The binder covered a mostly helical face of its target, a chitin-binding type-3 domain-containing protein. Nonpolar side chains made up much of this surface, with charged ones along its edges.

Target sequence: MDMIKLAAEMRTALQYFVTTLDAETQLDKMLEIPSMFPAYEVGKAYKVKDVISYGVNSVGDPQLYQVLQDHTSAAEWTPDTATSLYKAIGVTEGGYPVWVQPLGASDAYNTGDIVSHNGTLYISTMDGNVWSPETYPAGWEVYAE

Starting 63-residue minibinder: SEEEFFKSFGFKNWKNMTLEELEELFKKGLMFLFGMSEEKAEEIMELLKEPIKKVYEKMKKKQ

Structure prediction before any mutation:
Amino acid sequence: MDMIKLAAEMRTALQYFVTTLDAETQLDKMLEIPSMFPAYEVGKAYKVKDVISYGVNSVGDPQLYQVLQDHTSAAEWTPDTATSLYKAIGVTEGGYPVWVQPLGASDAYNTGDIVSHNGTLYISTMDGNVWSPETYPAGWEVYAE
Amino acid sequence: SEEEFFKSFGFKNWKNMTLEELEELFKKGLMFLFGMSEEKAEEIMELLKEPIKKVYEKMKKKQ
């Protein structure tokens, strides 16, 4: 068995399965695995409720968007600008990402990162921060806009 | 799409596996391909068990 081909097939299958998750009921878990969602592609038929990644948010994670209308994507209408077609998810109205449990050091928060957690904004006081404000309050300070 | 998935990720890889073997394969895929700990991969597999089961049952019907 060609290991490179098997790995590609498994990655494709896993990406298919994550696209079946429902952002209305499973958003917190979807936000923990943003790298598993397929990236925005031009010329692709999207359906309402599809979730894709495009760009990065202010803390360096892939930014996820939910599709709002059935359409075929076009280069002129990117997820970050075409607000009638895509909605950013996992961010507050003020544009702050919600806190999500990092998988490990590669997606940890760093000093100065600002997140929303349970309706309160926090700024990280440390690099390599993999903890929530509840689990390790000393790693975070309440942030006032 | 589901149709593209069935065409590309095929019966050759899956057709003789039990559901439990398939779930274990995908758990190891999460660990190997996405760098998850076993504990995290088990958490993610709980989210994916139902869609995996649906595809598995469709594959068995097409045999």
């Amino acid at each position: 068995m060609d290991m490179i081909k098997l790995a590609a097939e498994m990655r494709t299958a896993l990406q298919y399965f994550v696209t079946t998750l429902d952002a209305e009921t499973q958003l917190d878990k979807m936000l923990e695995i943003p790298s598993m969602f397929p990236a925005y592609e031009v010329g692709k038929a999207y359906k309402v409720k599809d979730v894709i990644s495009y760009g990065v948010n202010s803390v360096g994670d892939p930014q996820l968007y939910q599709v709002l209308q059935d359409h075929t994507s076009a280069a002129e209408w990117t997820p970050d600008t075409a607000t009638s077609l895509y909605k950013a998810i996992g961010v507050t109205e003020g544009g702050y990402p919600v806190w999500v449990q990092p998988l490990g050091a590669s997606d940890a928060y760093n000093t100065g990162d600002i997140v929303s957690h349970n309706g309160t904004l926090y700024i990280s006081t440390m690099d390599g921060n993999v903890w929530s404000p509840e689990t390790y309050p000393a790693g975070w300070e309440v942030y006032a806009e | 799409s589901e149709e593209e998935f069935f065409k590309s990720f095929g019966f050759k890889n899956w057709k003789n596996m039990t559901l439990e073997e398939l779930e274990e394969l995908f758990k190891k895929g999460l660990m190997f391909l996405f760098g998850m700990s076993e504990e995290k991969a088990e958490e993610i597999m709980e989210l994916l068990k139902e869609p995996i089961k649906k595809v598995y049952e469709k594959m068995k019907k097409k045999q």

All structures and changes in binding described here came from computation, with none measured in an experiment.

## Design 1: L48M

L48M came out far behind the starting design in the prediction. In the binder's fourth helix, L48 had packed against target F17, V18 and L21. Methionine is also nonpolar, but its flexible, unbranched chain may have fitted this patch less well. The variant could not be placed reliably on the target.

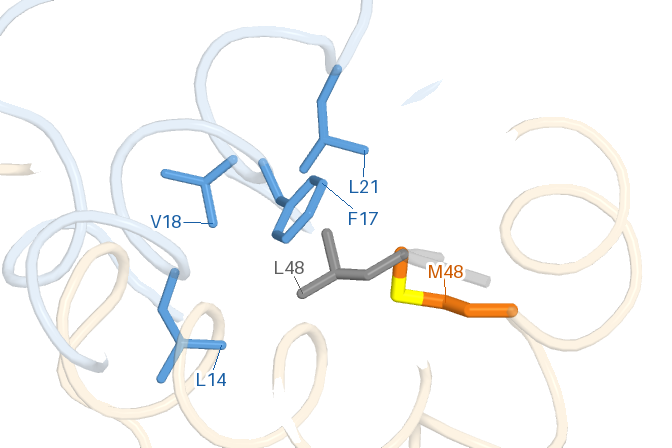
L48M laid onto the earlier pose, with the old side chain gray, the new one orange and target L14, F17, V18 and L21 blue. In every panel, a dashed line is a polar contact in that particular model; only those that persist from model to model count as bonds in the text.

## Design 2: K40E

With K40E, predicted binding fell far behind. Binder K40, also in helix 4, had formed a salt bridge with target E32 and touched L103, though it lay near the like-charged K29. No dependable pose emerged, but glutamate would presumably have turned the attraction to E32 into repulsion.

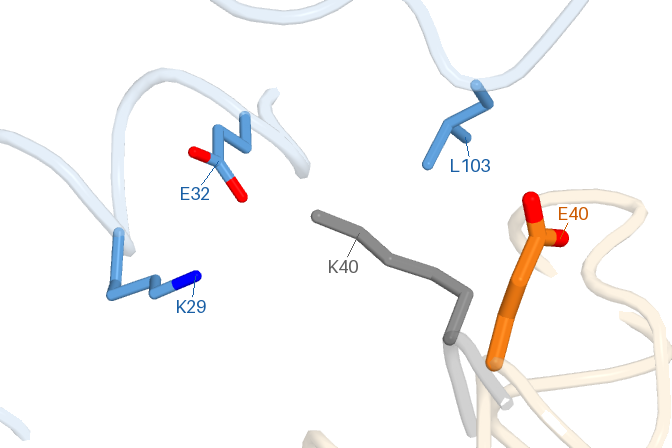
K40E laid onto the earlier pose beside target K29, E32 and L103.

## Design 3: F26W

The prediction put F26W far behind. From helix 3, binder F26 had rested on target A13, L14 and F17. Tryptophan's larger ring may have been too bulky there, although the modelled complex was too uncertain to show it.

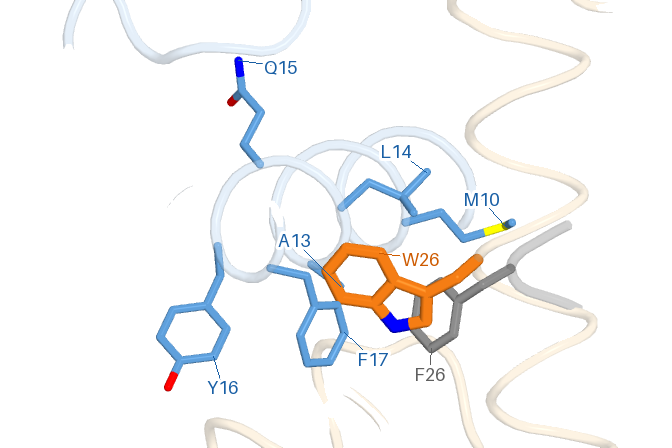
F26W laid onto the earlier pose among target residues including A13, L14 and F17.

## Design 4: K40N

K40N came out far behind in the prediction, without a trustworthy pose. Asparagine is neutral, so repulsion could not explain both substitutions at this position. Both removed lysine's positive charge and long chain, suggesting that its contacts with target E32 and L103 mattered.

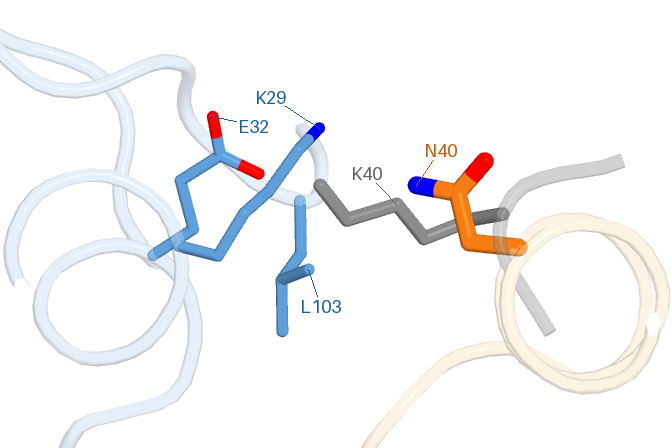
K40N laid onto the earlier pose near target K29, E32 and L103.

## Design 5: M36F

M36F came out ahead in the prediction and became the working design. The binder's methionine, in a loop, had only grazed target I33 and M36. Phenylalanine packed against both and against L103, while binder F34 gained contact with target R11. The broad, rigid ring probably covered this nonpolar patch more fully.

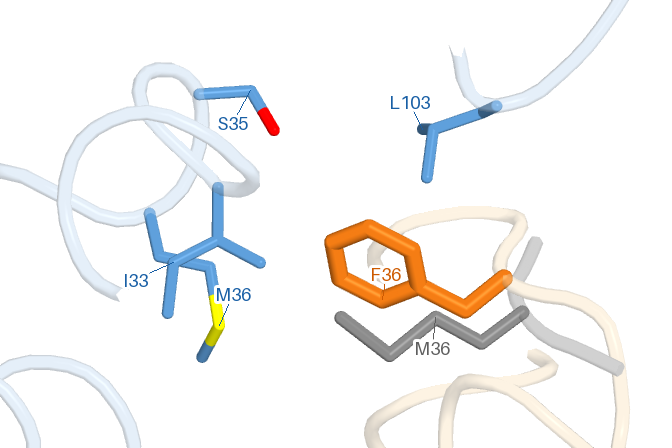
M36F with target I33, S35, M36 and L103.

## Design 6: K12R

K12R finished about level with the working design in the prediction and was not kept. Neither positive side chain, in helix 2, touched the target consistently. Binder N13 lost its hydrogen bond to target E9 at no evident cost.

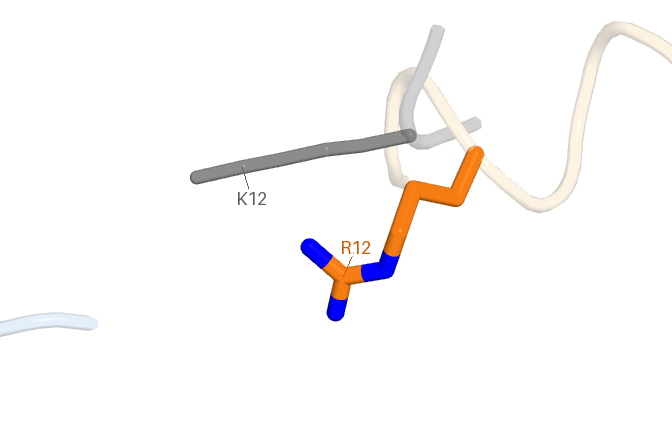
K12R with the old binder laid onto the new pose and no target residue close enough to draw.

## Design 7: L30F

L30F landed far behind in the prediction. Binder L30, in helix 3, had nestled against target L14 and M36. The variant's placement was unresolved, so crowding by the larger ring was only a possible explanation.

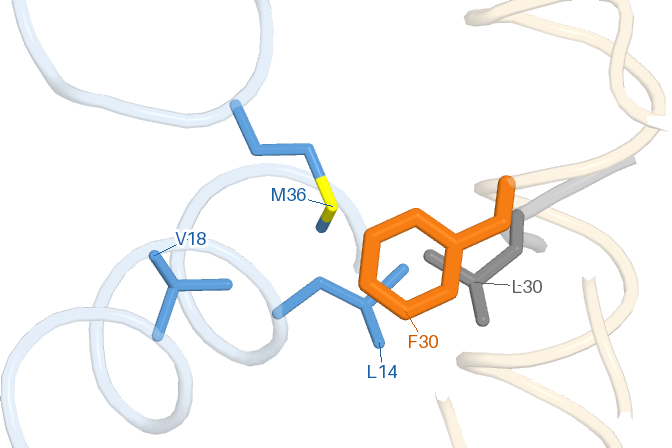
L30F laid onto the earlier pose next to target L14, V18 and M36.

## Design 8: W14S

The prediction placed W14S behind. Neither residue at this helix 2 position held a steady target contact. Binder F9 gained packing on target M10, and binder N13 lost its bond to E9, as it had harmlessly in design 6. These contacts did not explain the decline; tryptophan may have supported the binder's own fold.

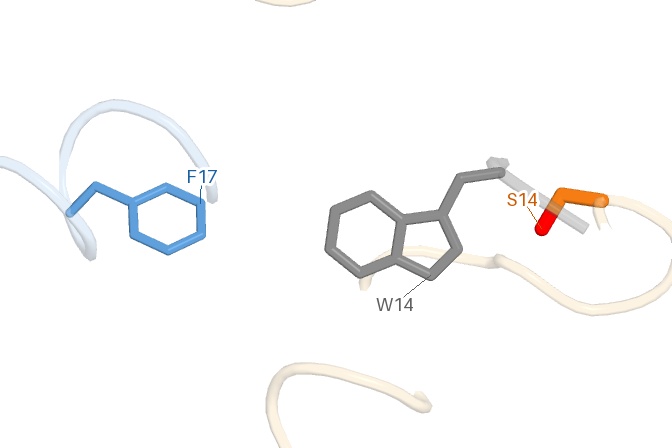
W14S with target F17.

## Design 9: N13D/L25M/L33F/I52Q

Together, N13D/L25M/L33F/I52Q came out far behind in the prediction. Binder D13 lacked asparagine's hydrogen bond to the negatively charged target E9. Binder F33 kept leucine's contacts with target A7 and M10 but lost the packing and backbone hydrogen bond with R11. Binder M25 still met target M10, and the now polar Q52 still met F17. Helix 1 gained contacts with target M3, L6 and A7, while binder F5 and F9 left A13. No single substitution could be blamed.

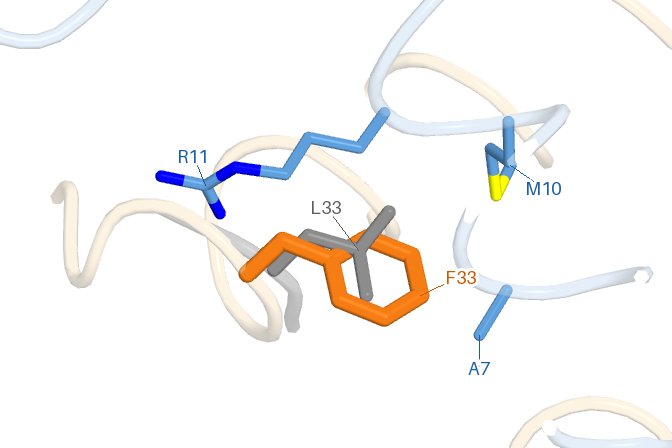
L33F with target A7, M10 and R11.

## Design 10: F6V

F6V moved ahead in the prediction and joined M36F in the working design. Neither side chain at this helix 1 position made lasting contact with the target, and the bond from binder N13 to target E9 disappeared. The contacts left the gain unexplained.

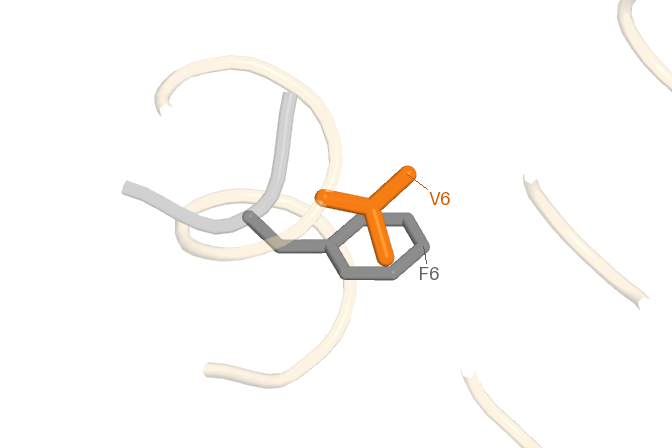
F6V, with no target residue near enough to draw.

## Design 11: F32K

F32K fell far behind in the prediction and gave no reliable complex. Binder F32, in helix 3, had no steady target contact to lose. Trading its ring for a charge may have unsettled the binder's own packing.

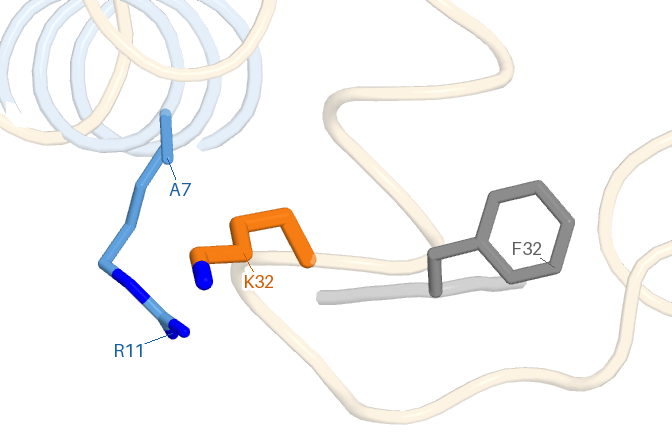
F32K laid onto the earlier pose near target A7 and R11.

## Design 12: F26D

For F26D, predicted binding came out far behind. Binder F26 had packed on target M10, A13, L14 and F17. In a different pose, aspartate touched M10 and formed a salt bridge with R11, which evidently did not compensate. Together with F26W, this suggested that the site needed both phenylalanine's size and its nonpolar character.

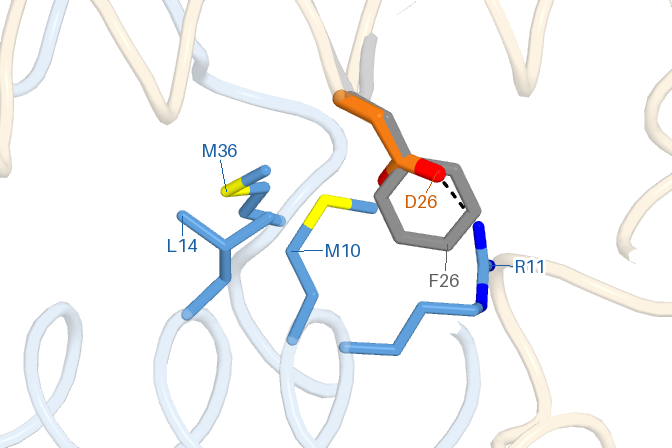
F26D with target M10, R11, L14 and M36, the old binder laid onto the new pose.

## Design 13: L48I

L48I ended far behind in the prediction. The binder adopted another pose, with I48 against target M10 instead of F17, V18 and L21. Isoleucine matches leucine in size but branches closer to the backbone. Since methionine also fared poorly, leucine's particular shape appeared to matter.

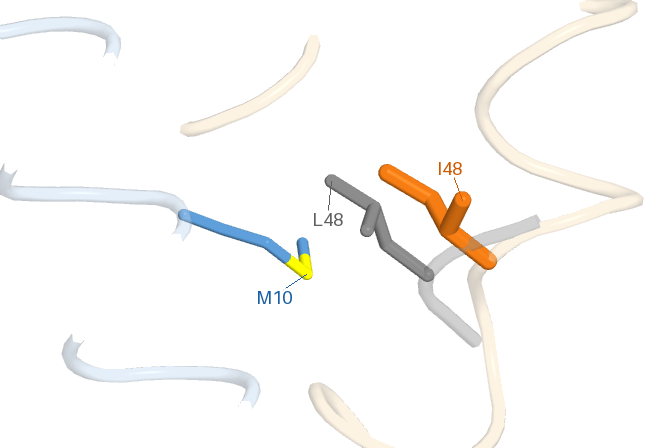
L48I with target M10, the old binder laid onto the new pose.

## Design 14: F5L/K28F/V55F/K62R

F5L/K28F/V55F/K62R came out ahead in the prediction, and all four entered the working design. In helix 1, binder L5 kept phenylalanine's contacts with target A13, Y16 and F17 and added T12. Nearby, binder E2 gained packing and hydrogen bonds with target Y16, perhaps because the smaller leucine let the helix settle closer. In helix 4, binder F55 met target F17 as valine had, now ring against ring. Binder positions 28 and 62 made no steady target contact before or after. The credit belonged to the set.

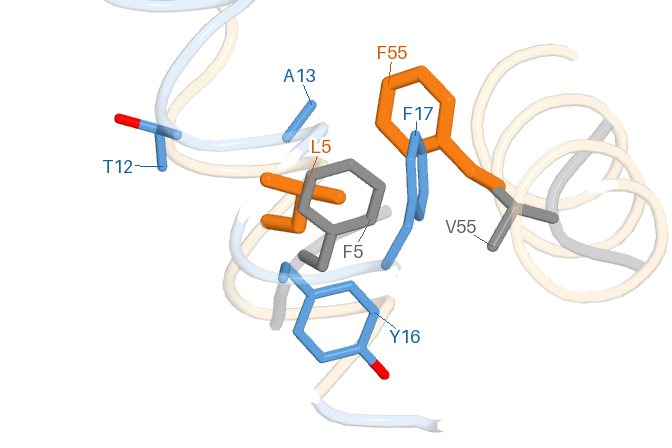
F5L and V55F with target T12, A13, Y16 and F17.

## Design 15: S1H/L5S/L33E/I52W

The prediction left S1H/L5S/L33E/I52W far behind, in a shifted pose. Binder H1 lost serine's faint touch on target Y16, and the small, polar S5 held none of leucine's contacts. Binder E33 kept target A7 and R11 but exchanged M10 for A8, while binder W52 stayed on F17. New packing appeared on target M3, L6 and Y16, but hydrogen bonds from binder E2 to Y16, and from binder G10 and W14 to E9, vanished. Lost nonpolar packing at positions 5 and 33 plausibly contributed, though neither was isolated.

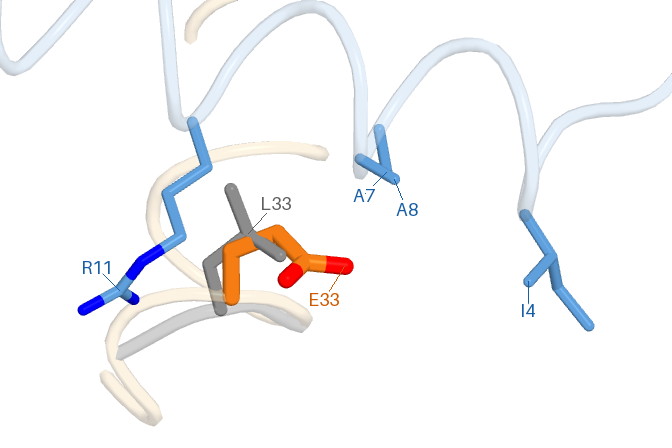
L33E with target I4, A7, A8 and R11, the old binder laid onto the new pose.

## Design 16: L5F/F36M/F55V/R62K

L5F/F36M/F55V/R62K, which restored four starting residues, came out behind in the prediction. Binder F5 lost target T12, and binder E2 lost Y16. Binder M36 retained L103 but not target I33 or M36. Binder V55 still touched F17, and position 62 remained without steady contact. Target K29 gained a salt bridge with binder E43 but also lay near the like-charged binder K40. The decline was consistent with designs 5 and 14, without separating the substitutions' effects.

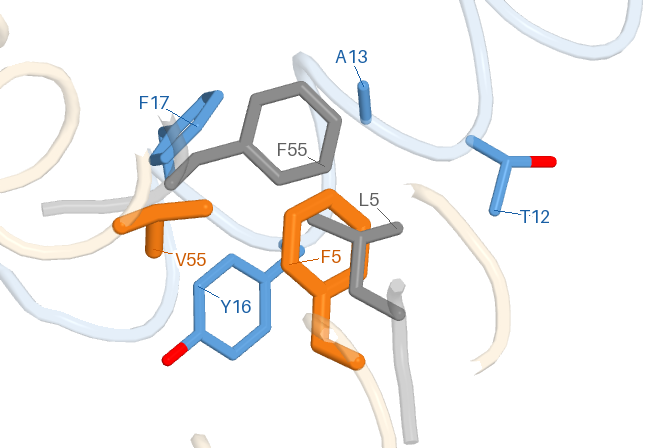
L5F and F55V with target T12, A13, Y16 and F17.

## What the predictions favored

Design 14 was the best overall, carrying F5L/F6V/K28F/M36F/V55F/K62R. It came out far ahead of the start in predicted binding, with a confidently modelled interface.

Its sequence: SEEELVKSFGFKNWKNMTLEELEELFKFGLMFLFGFSEEKAEEIMELLKEPIKKFYEKMKKRQ

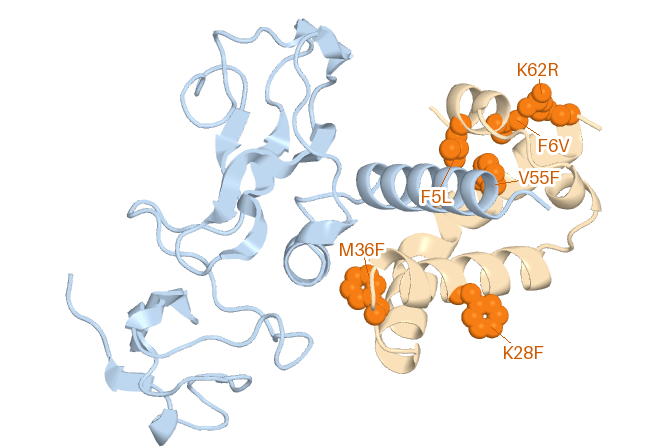
The whole final complex, with the target pale blue, the binder pale orange and side chains differing from the start as orange spheres.

The predictions favored closely fitted nonpolar side chains over target M10, A13, L14 and F17 and the neighboring patches. Binder F26, L30 and L48 each outperformed every replacement tried, and phenylalanine at binder position 36 suited target I33, M36 and L103. Binder L5 and F55, favored as part of a set, joined P51 and I52 around target F17, while binder L33 covered A7, M10 and R11.

At the edges, the predictions favored lysine at binder position 40, facing target E32. The best design also had hydrogen bonds from binder E2 to target Y16, and from binder G10, F11 and W14 to target E9. Away from steady contact, valine was preferred to phenylalanine at binder position 6.

The changes to avoid, by these predictions, were extra bulk at binder positions 26 and 30, a negative charge at 26, a reshaped side chain at 48 and loss of the lysine at 40. Replacing binder W14 or F32 with a polar residue was also disfavored, even though neither had a steady target contact when it was changed.